# Designing a minibinder against a Streptomyces DUF6919 protein

The target was a DUF6919 domain-containing protein from Streptomyces.

Target sequence: MYRCSPRPGYVTTCSQPGFAGTGADGLWWEQRAAVELVVTDHTLLPRLLGAARAAGMLVRVNDHRRGGVQDEPVVVTTRDGEPVTAFGGRIGRADMAIQWAGLDRGLYDQVAHGTYVSIAAPEYGPAG

Starting binder sequence: MIYEKDDKVFFVFTSEEVEELFKLFGGNPEAILYFLIYQGAEAAERAKEGKEDPEDIFKESFSLLKSRLR

Predicted complex (target, then binder):
């Protein structure tokens, strides 16, 4: 723990609103409201997961430093019914290094040790 | 706090800020999650327009939330 710096707790990396409608390409687009984040203060992980469960959200949890069986990613965006974007996929070590390249060493160590959580609304559309 | 890299914007909430969020939203877990979802999406959109400092957007969003929840 850094004595001179605030401790990071959550680092949000990607988010999108819920949406359903015709896009600029003339095709039907649907999005779940969704966020992907890294939990860097692990004492705050149960609070996040408890909130997601209580809200009925779709959740994926990854510790990319450890192996194991992973659930399939959650599709969060479709176009004419075809998947476009999914959250909650596993990130390999090389891709993690690319994602966080150039980050301050202290913050990099925090996100590299973090638990990656993806949370998505159970339904597509702006209801979320 | 906001961290930018390669046209991506990352929002860093300190442990203290996270505790404050749970305190402010204590009885409404859905509201906490949608704050994380929409605050990030809104701030990223405003930063892309190039009109505002991303750090100021982050601070403003958090401050406005506190005032609304009393």
């Amino acid at each position: 723990m850094y004595r001179c710096s605030p401790r990071p707790g959550y680092v949000t990396t990607c988010s999108q609103p819920g949406f359903a409608g015709t896009g600029a390409d003339g095709l039907w687009w649907e999005q779940r409201a969704a966020v992907e984040l890294v939990v860097t203060d692990h004492t705050l992980l149960p609070r996040l997961l408890g909130a997601a469960r209580a809200a009925g959200m779709l959740v994926r949890v990854n510790d990319h430093r450890r192996g194991g069986v992973q659930d399939e990613p959650v599709v969060v965006t479709t176009r004419d019914g075809e998947p476009v974007t999914a959250f909650g996929g596993r990130i390999g070590r090389a891709d993690m290094a690319i994602q966080w390249a150039g980050l301050d060493r202290g913050l990099y160590d925090q996100v590299a040790h973090g638990t990656y959580v993806s949370i998505a609304a159970p339904e597509y559309g702006p209801a979320g | 706090m906001i961290y930018e890299k390669d046209d991506k914007v990352f929002f860093v909430f300190t442990s203290e800020e996270v505790e404050e969020l749970f305190k402010l939203f204590g009885g409404n877990p859905e509201a906490i999650l949608y704050f994380l979802i929409y605050q990030g999406a809104e701030a990223a959109e405003r930063a892309k327009e190039g009109k505002e400092d991303p750090e100021d957007i982050f601070k403003e969003s958090f401050s406005l939330l506190k005032s609304r929840l009393r």

All structures and binding outcomes described here were predicted by computation, and none was measured in an experiment.

## 1. E16->M and I37->R

The variant with E16->M and I37->R was predicted to bind far more loosely than the starting design, which remained the running best. Binder I37, in helix 2, had rested against target A33, A34 and V35, whereas E16 in helix 1 had no stable partner. The variant could not be placed reliably on the target. A charged arginine plausibly suited that nonpolar patch poorly, though neither swap was tested alone.

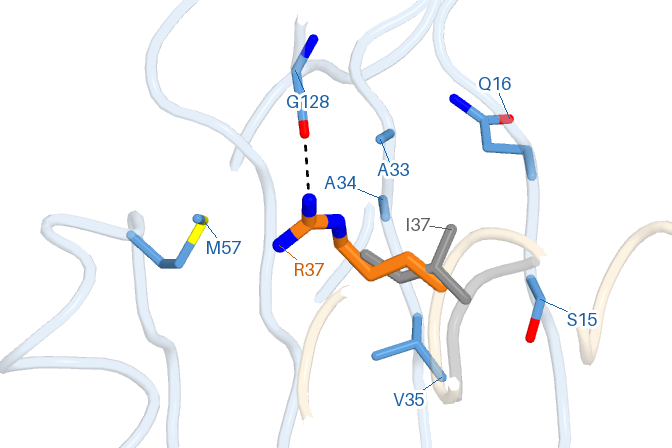
Binder I37->R near target A33, A34 and V35, with the old side chain gray, the new one orange and target residues blue. Here and below, any dashes link polar atoms that lie close in one sampled model; a bond that most other predictions lack is treated as absent in the text.

## 2. F11->V and L33->I

With F11->V and L33->I in the binder, predicted affinity rose, giving a new running best. Binder position 11, in strand 2, kept its backbone pairing with target T12, which needs no aromatic ring. In helix 2, I33 retained leucine's contacts with target A51, A52 and M57 and also reached I119. A better fit in this hydrophobic pocket may have helped, as may a new contact between binder F13 and target Y10.

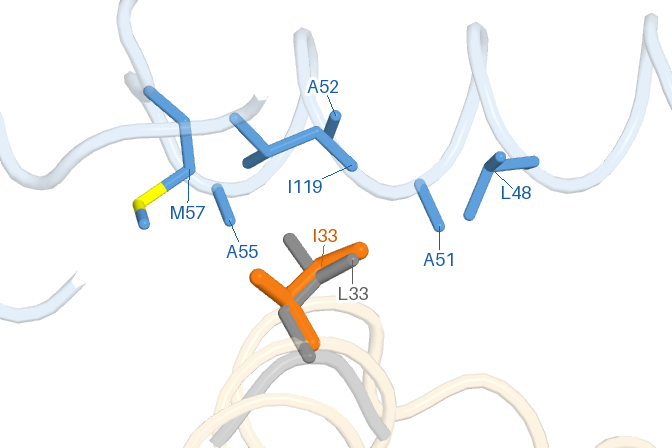
Binder L33->I among target A51, A52, M57 and I119.

## 3. G40->H

There was reason to expect stronger binding from G40->H, and the swap was carried forward. The helix 2 glycine had only grazed target S15. Histidine lay along target T12 through S15 and hydrogen-bonded to T12 and the backbone of C14. This lone swap earned the credit, probably because a polar ring could both cover the strand and satisfy its polar groups.

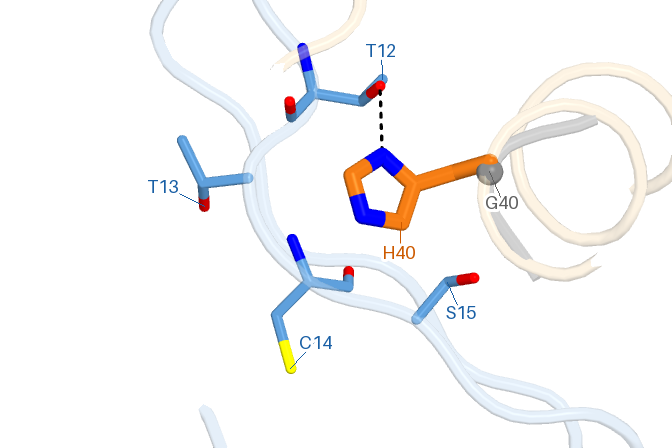
Binder G40->H beside target T12, T13, C14 and S15.

## 4. I33->M and H40->F

When I33->M and H40->F were applied, modelled binding weakened sharply, and both were discarded. Binder M33 touched the same pocket residues as isoleucine, but F40 made no lasting contact with the target. This suggested that position 40 needed more than a ring, since phenylalanine lacks histidine's hydrogen-bonding nitrogens. A cost from methionine could not be excluded.

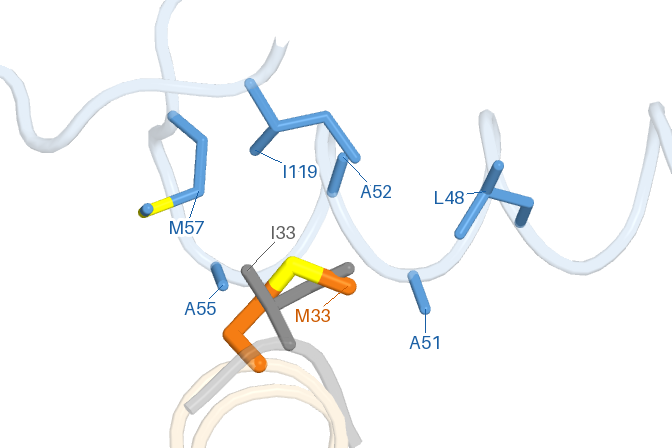
Binder I33->M with target A51, A52, M57 and I119.

## 5. V11->I and L36->K

Together, V11->I and L36->K greatly decreased computed affinity, so the running best stood. Binder V11 had paired with the backbone of target T12, and L36 in helix 2 had leaned on target Y10. No dependable arrangement emerged for the variant. Lysine was the likelier culprit, because burying its charge would be costly, while valine to isoleucine is a mild change.

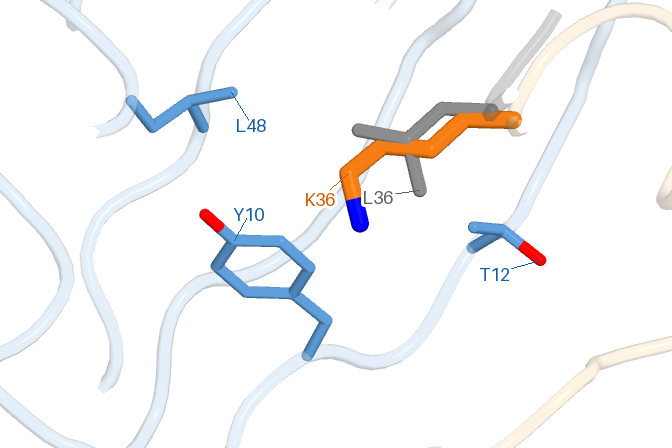
Binder L36->K near target Y10, T12 and L48.

## 6. E30->K and L69->Y

The variant with E30->K and L69->Y was predicted to bind more tightly than the running best and replaced it. In helix 2, binder K30 settled against target A55, which glutamate had only brushed, perhaps using lysine's long nonpolar stem. Position 69, in helix 3, had no steady target contact before or after. Binder H40 traded its hydrogen bond to target T12 for one to S15. These small shifts did not clearly explain the gain.

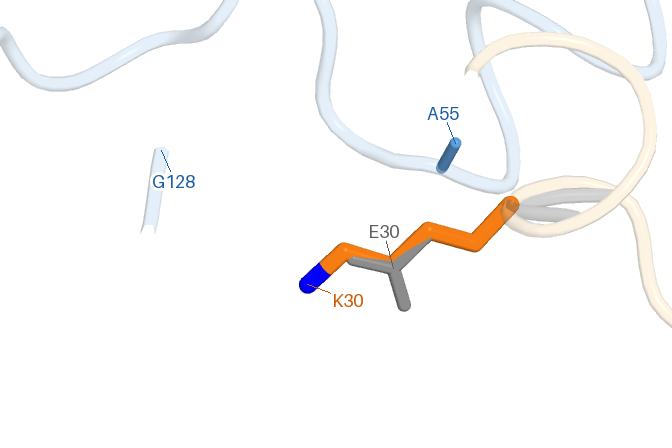
Binder E30->K near target A55 and G128.

## 7. F13->V and D53->S

With F13->V and D53->S in the binder, predicted affinity held about steady, and the running best was retained. In strand 2, V13 preserved the backbone bonds to target G9 and Y10 and still touched Y10, so the large ring appeared dispensable. Binder loop position 53 engaged nothing on the target in either form. Target Y10 gained a hydrogen bond from binder Q39 but lost contact with binder F22.

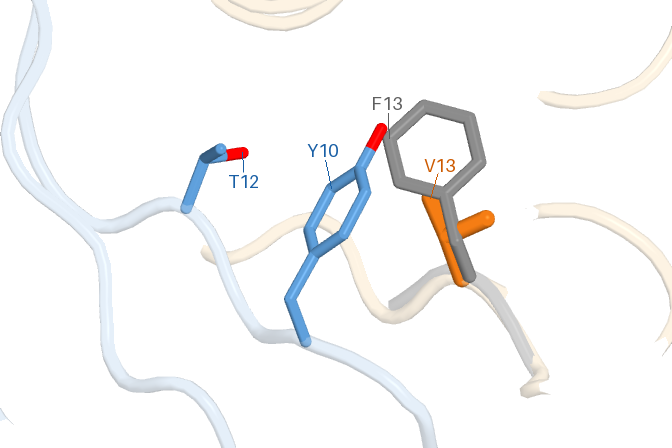
Binder F13->V beside target Y10 and T12.

## 8. I33->F and H40->Q

There was reason to expect weaker binding from I33->F with H40->Q, and neither was kept. Binder F33 additionally reached target L48 and A55, while Q40 still covered target T12 through S15 with different hydrogen bonds. However, binder Y34 lost target M57, L36 lost target Y10, and Y38 lost its bond to target G18. The bulky phenylalanine may have nudged helix 2, gaining contacts at its neighbors' expense.

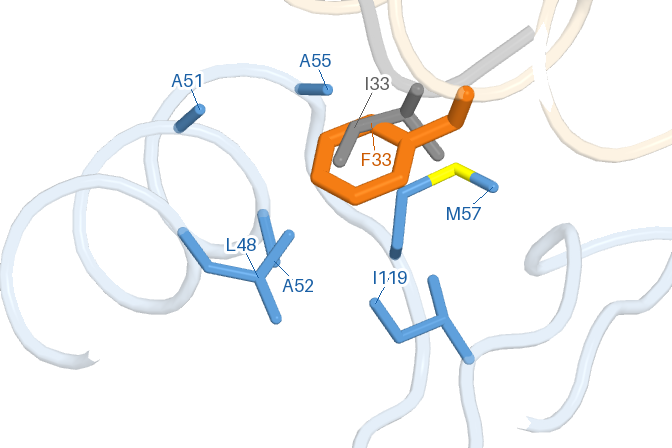
Binder I33->F among target L48, A51, A52, A55, M57 and I119.

## 9. P29->E and I37->L

When P29->E and I37->L were applied, modelled binding was essentially unchanged, so neither was adopted. In binder helix 2, E29 met target A51 and A54 as proline had, and L37 covered target A33, A34 and V35 as isoleucine had. That patch apparently accepted either aliphatic shape.

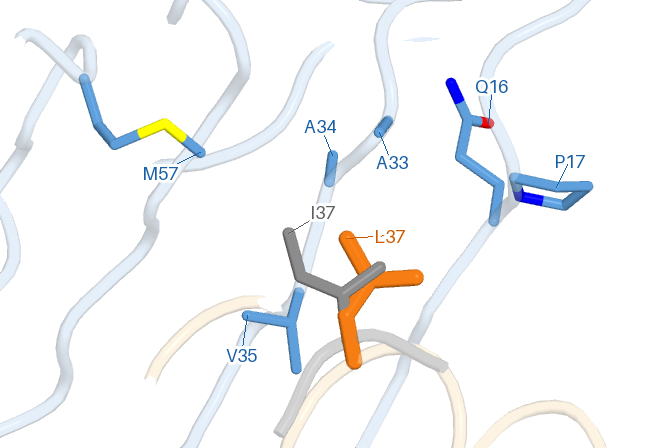
Binder I37->L beside target A33, A34 and V35.

## 10. V11->S, V18->D and H40->L

The swaps V11->S, V18->D and H40->L greatly decreased predicted affinity and were dropped. The complex was too uncertain for new contacts to be read. Binder V18, in helix 1, had nestled against target G9, Y10 and L44, an unpromising place for a charge. Serine may also have loosened the strand pairing with target T12, and leucine could not supply histidine's side-chain hydrogen bonds.

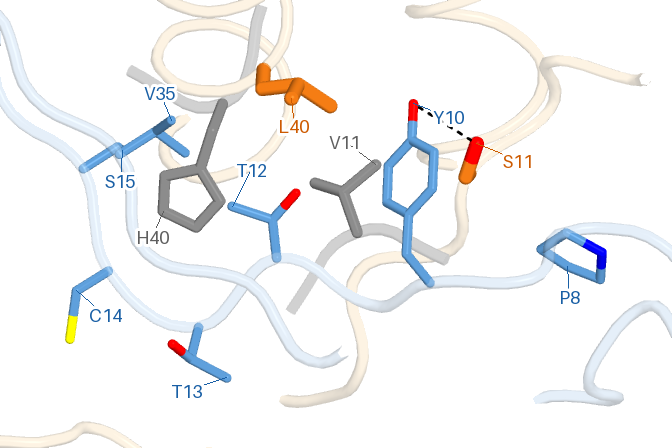
Binder H40->L and V11->S near target T12, T13, C14 and S15.

## 11. V11->L and Y38->H

The variant with V11->L and Y38->H was predicted to bind more loosely than the running best and was set aside. Binder L11 maintained the backbone pairing with target T12. In helix 2, Y38 had touched target P17 and A33 and hydrogen-bonded to the G18 backbone, and H38 held none of these. The shorter ring probably lacked the reach.

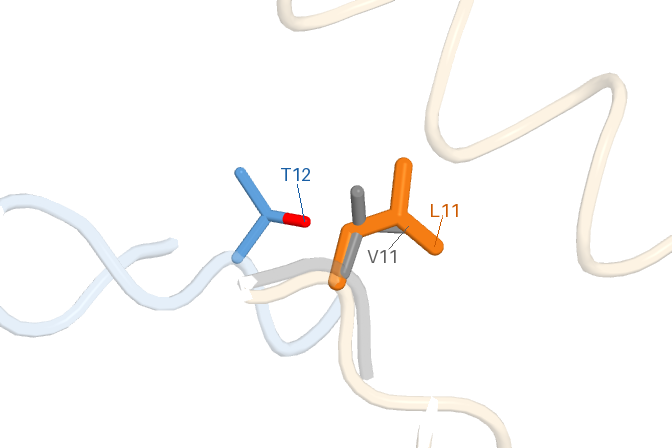
Binder V11->L next to target T12.

## 12. Y3->I, L36->I and E42->D

With Y3->I, L36->I and E42->D in the binder, expected affinity fell, leaving the running best in place. Binder Y3, in strand 1, had pressed against target L107, whereas I3 only skimmed L103 and L107. Nearby, binder K5 lost its bond to the backbone of target I98. Binder I36 kept target Y10 and added V35, and position 42 had no regular partner either way, so lost packing at position 3 seemed the likeliest cause.

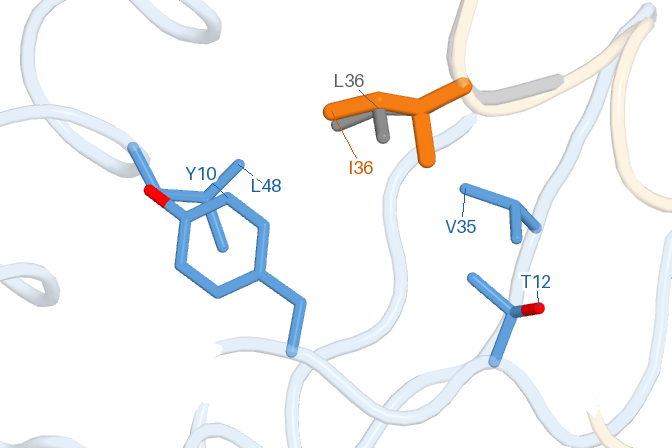
Binder L36->I with target Y10, T12, V35 and L48.

## 13. T14->E, S15->Q and I37->A

There was reason to expect similar binding after T14->E, S15->Q and I37->A, and none was carried forward. Where strand 2 met helix 1, binder E14 exchanged contact with target P6 for a bond to the R7 backbone, and Q15 engaged target R7 and D41 more fully. Binder A37 kept target V35 but lost A33 and A34. Polar gains may have offset the reduced packing.

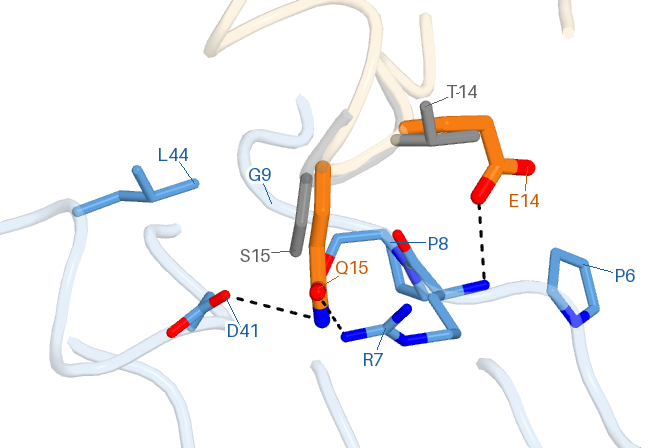
Binder S15->Q and T14->E near target P6, R7 and D41.

## 14. I33->L and I37->Y

When I33->L and I37->Y were applied, computed binding weakened greatly, and the running best stayed. Binder L33 lost target A51, while Y37 left the A33 to V35 patch for target S15, Q16 and P17. Binder Y38 in turn lost target P17. Tyrosine was probably too large for the patch, although returning to leucine at position 33 may also have hurt.

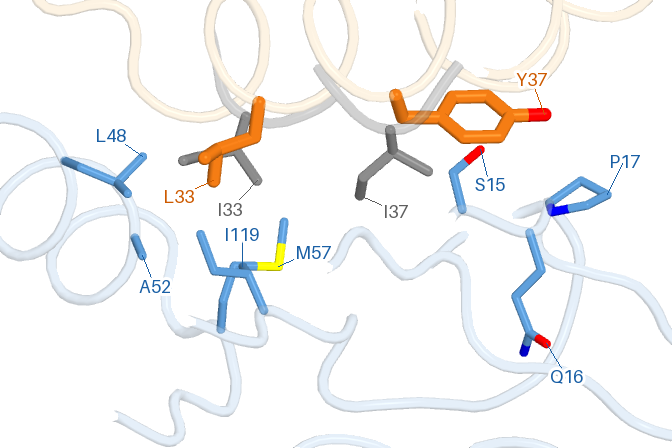
Binder I33->L and I37->Y with target S15, Q16, P17, A52, M57 and I119.

## 15. A31->G and H40->S

Together, A31->G and H40->S sharply decreased predicted affinity and were rejected. Binder S40 hydrogen-bonded to target T12 but no longer covered T13 through S15, suggesting that polarity without size was insufficient. Binder position 31 had no consistent target contact, though glycine could have destabilized helix 2.

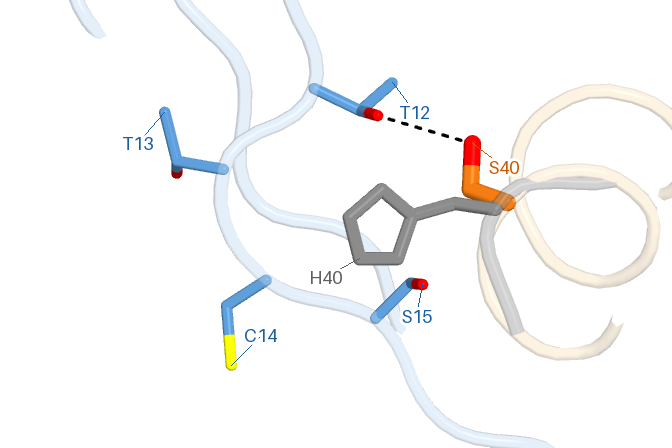
Binder H40->S beside target T12, T13, C14 and S15.

## 16. F13->V, F22->L and L36->I

The variant with F13->V, F22->L and L36->I was predicted to bind more tightly and became the running best. Binder V13 kept its strand pairing, L22 in helix 1 kept target R47 but released Y10, and I36 added target V35. As in variant 7, binder Q39 bonded to target Y10 and binder F10 reached target Q99. Smaller side chains may have repacked better around target Y10. Neither F13->V nor L36->I had been part of a gain before, so F22->L or the combination may have mattered.

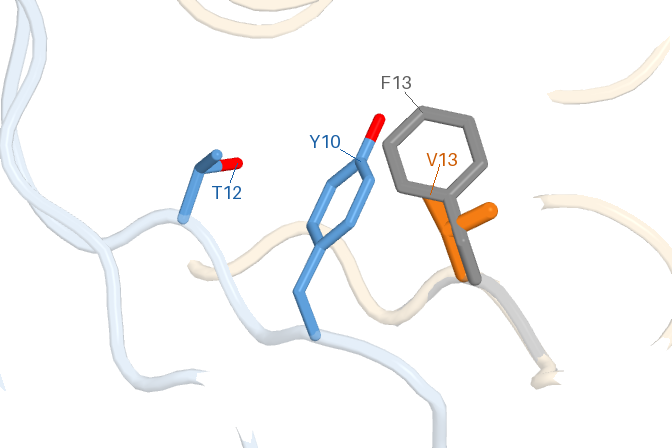
Binder F13->V with target Y10 and T12.

## The overall best and what the target wanted

Variant 16 was the overall best, with predicted binding far better than the start. It carried F11->V, F13->V, F22->L, E30->K, L33->I, L36->I, G40->H and L69->Y.

Final binder sequence: MIYEKDDKVFVVVTSEEVEELLKLFGGNPKAIIYFIIYQHAEAAERAKEGKEDPEDIFKESFSLLKSRYR

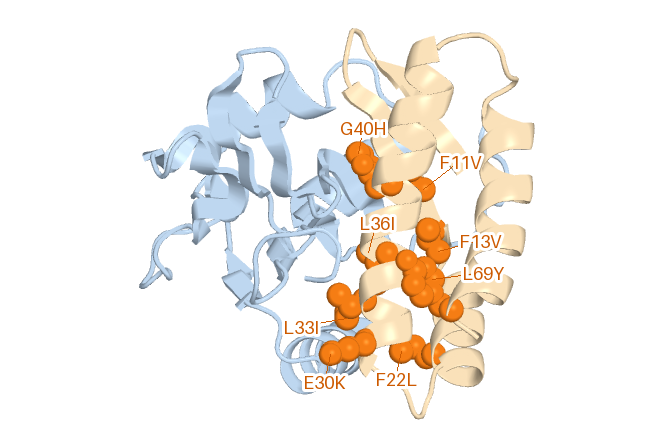
The whole final complex, with the target pale blue, the binder pale orange and side chains that differ from the start as orange spheres.

The predictions favored a binder strand paired with target G9, Y10 and T12, with valine sufficient at binder positions 11 and 13. Along helix 2, they favored medium aliphatic side chains: isoleucine at 33 for the target pocket around M57 and I119, isoleucine or leucine at 36 beside target Y10, and either at 37 over target A33 to V35. Histidine at binder position 40, combining coverage with hydrogen bonding, had the clearest support. Binder Y3, V18 and Y38 also appeared worth keeping.

The warnings were less certain because they came from combined swaps. The predictions disfavored binders with charges at 18, 36 or 37, aromatic bulk at 33 or 37, shorter replacements for the tyrosines at 3 and 38, or any tested substitute for H40.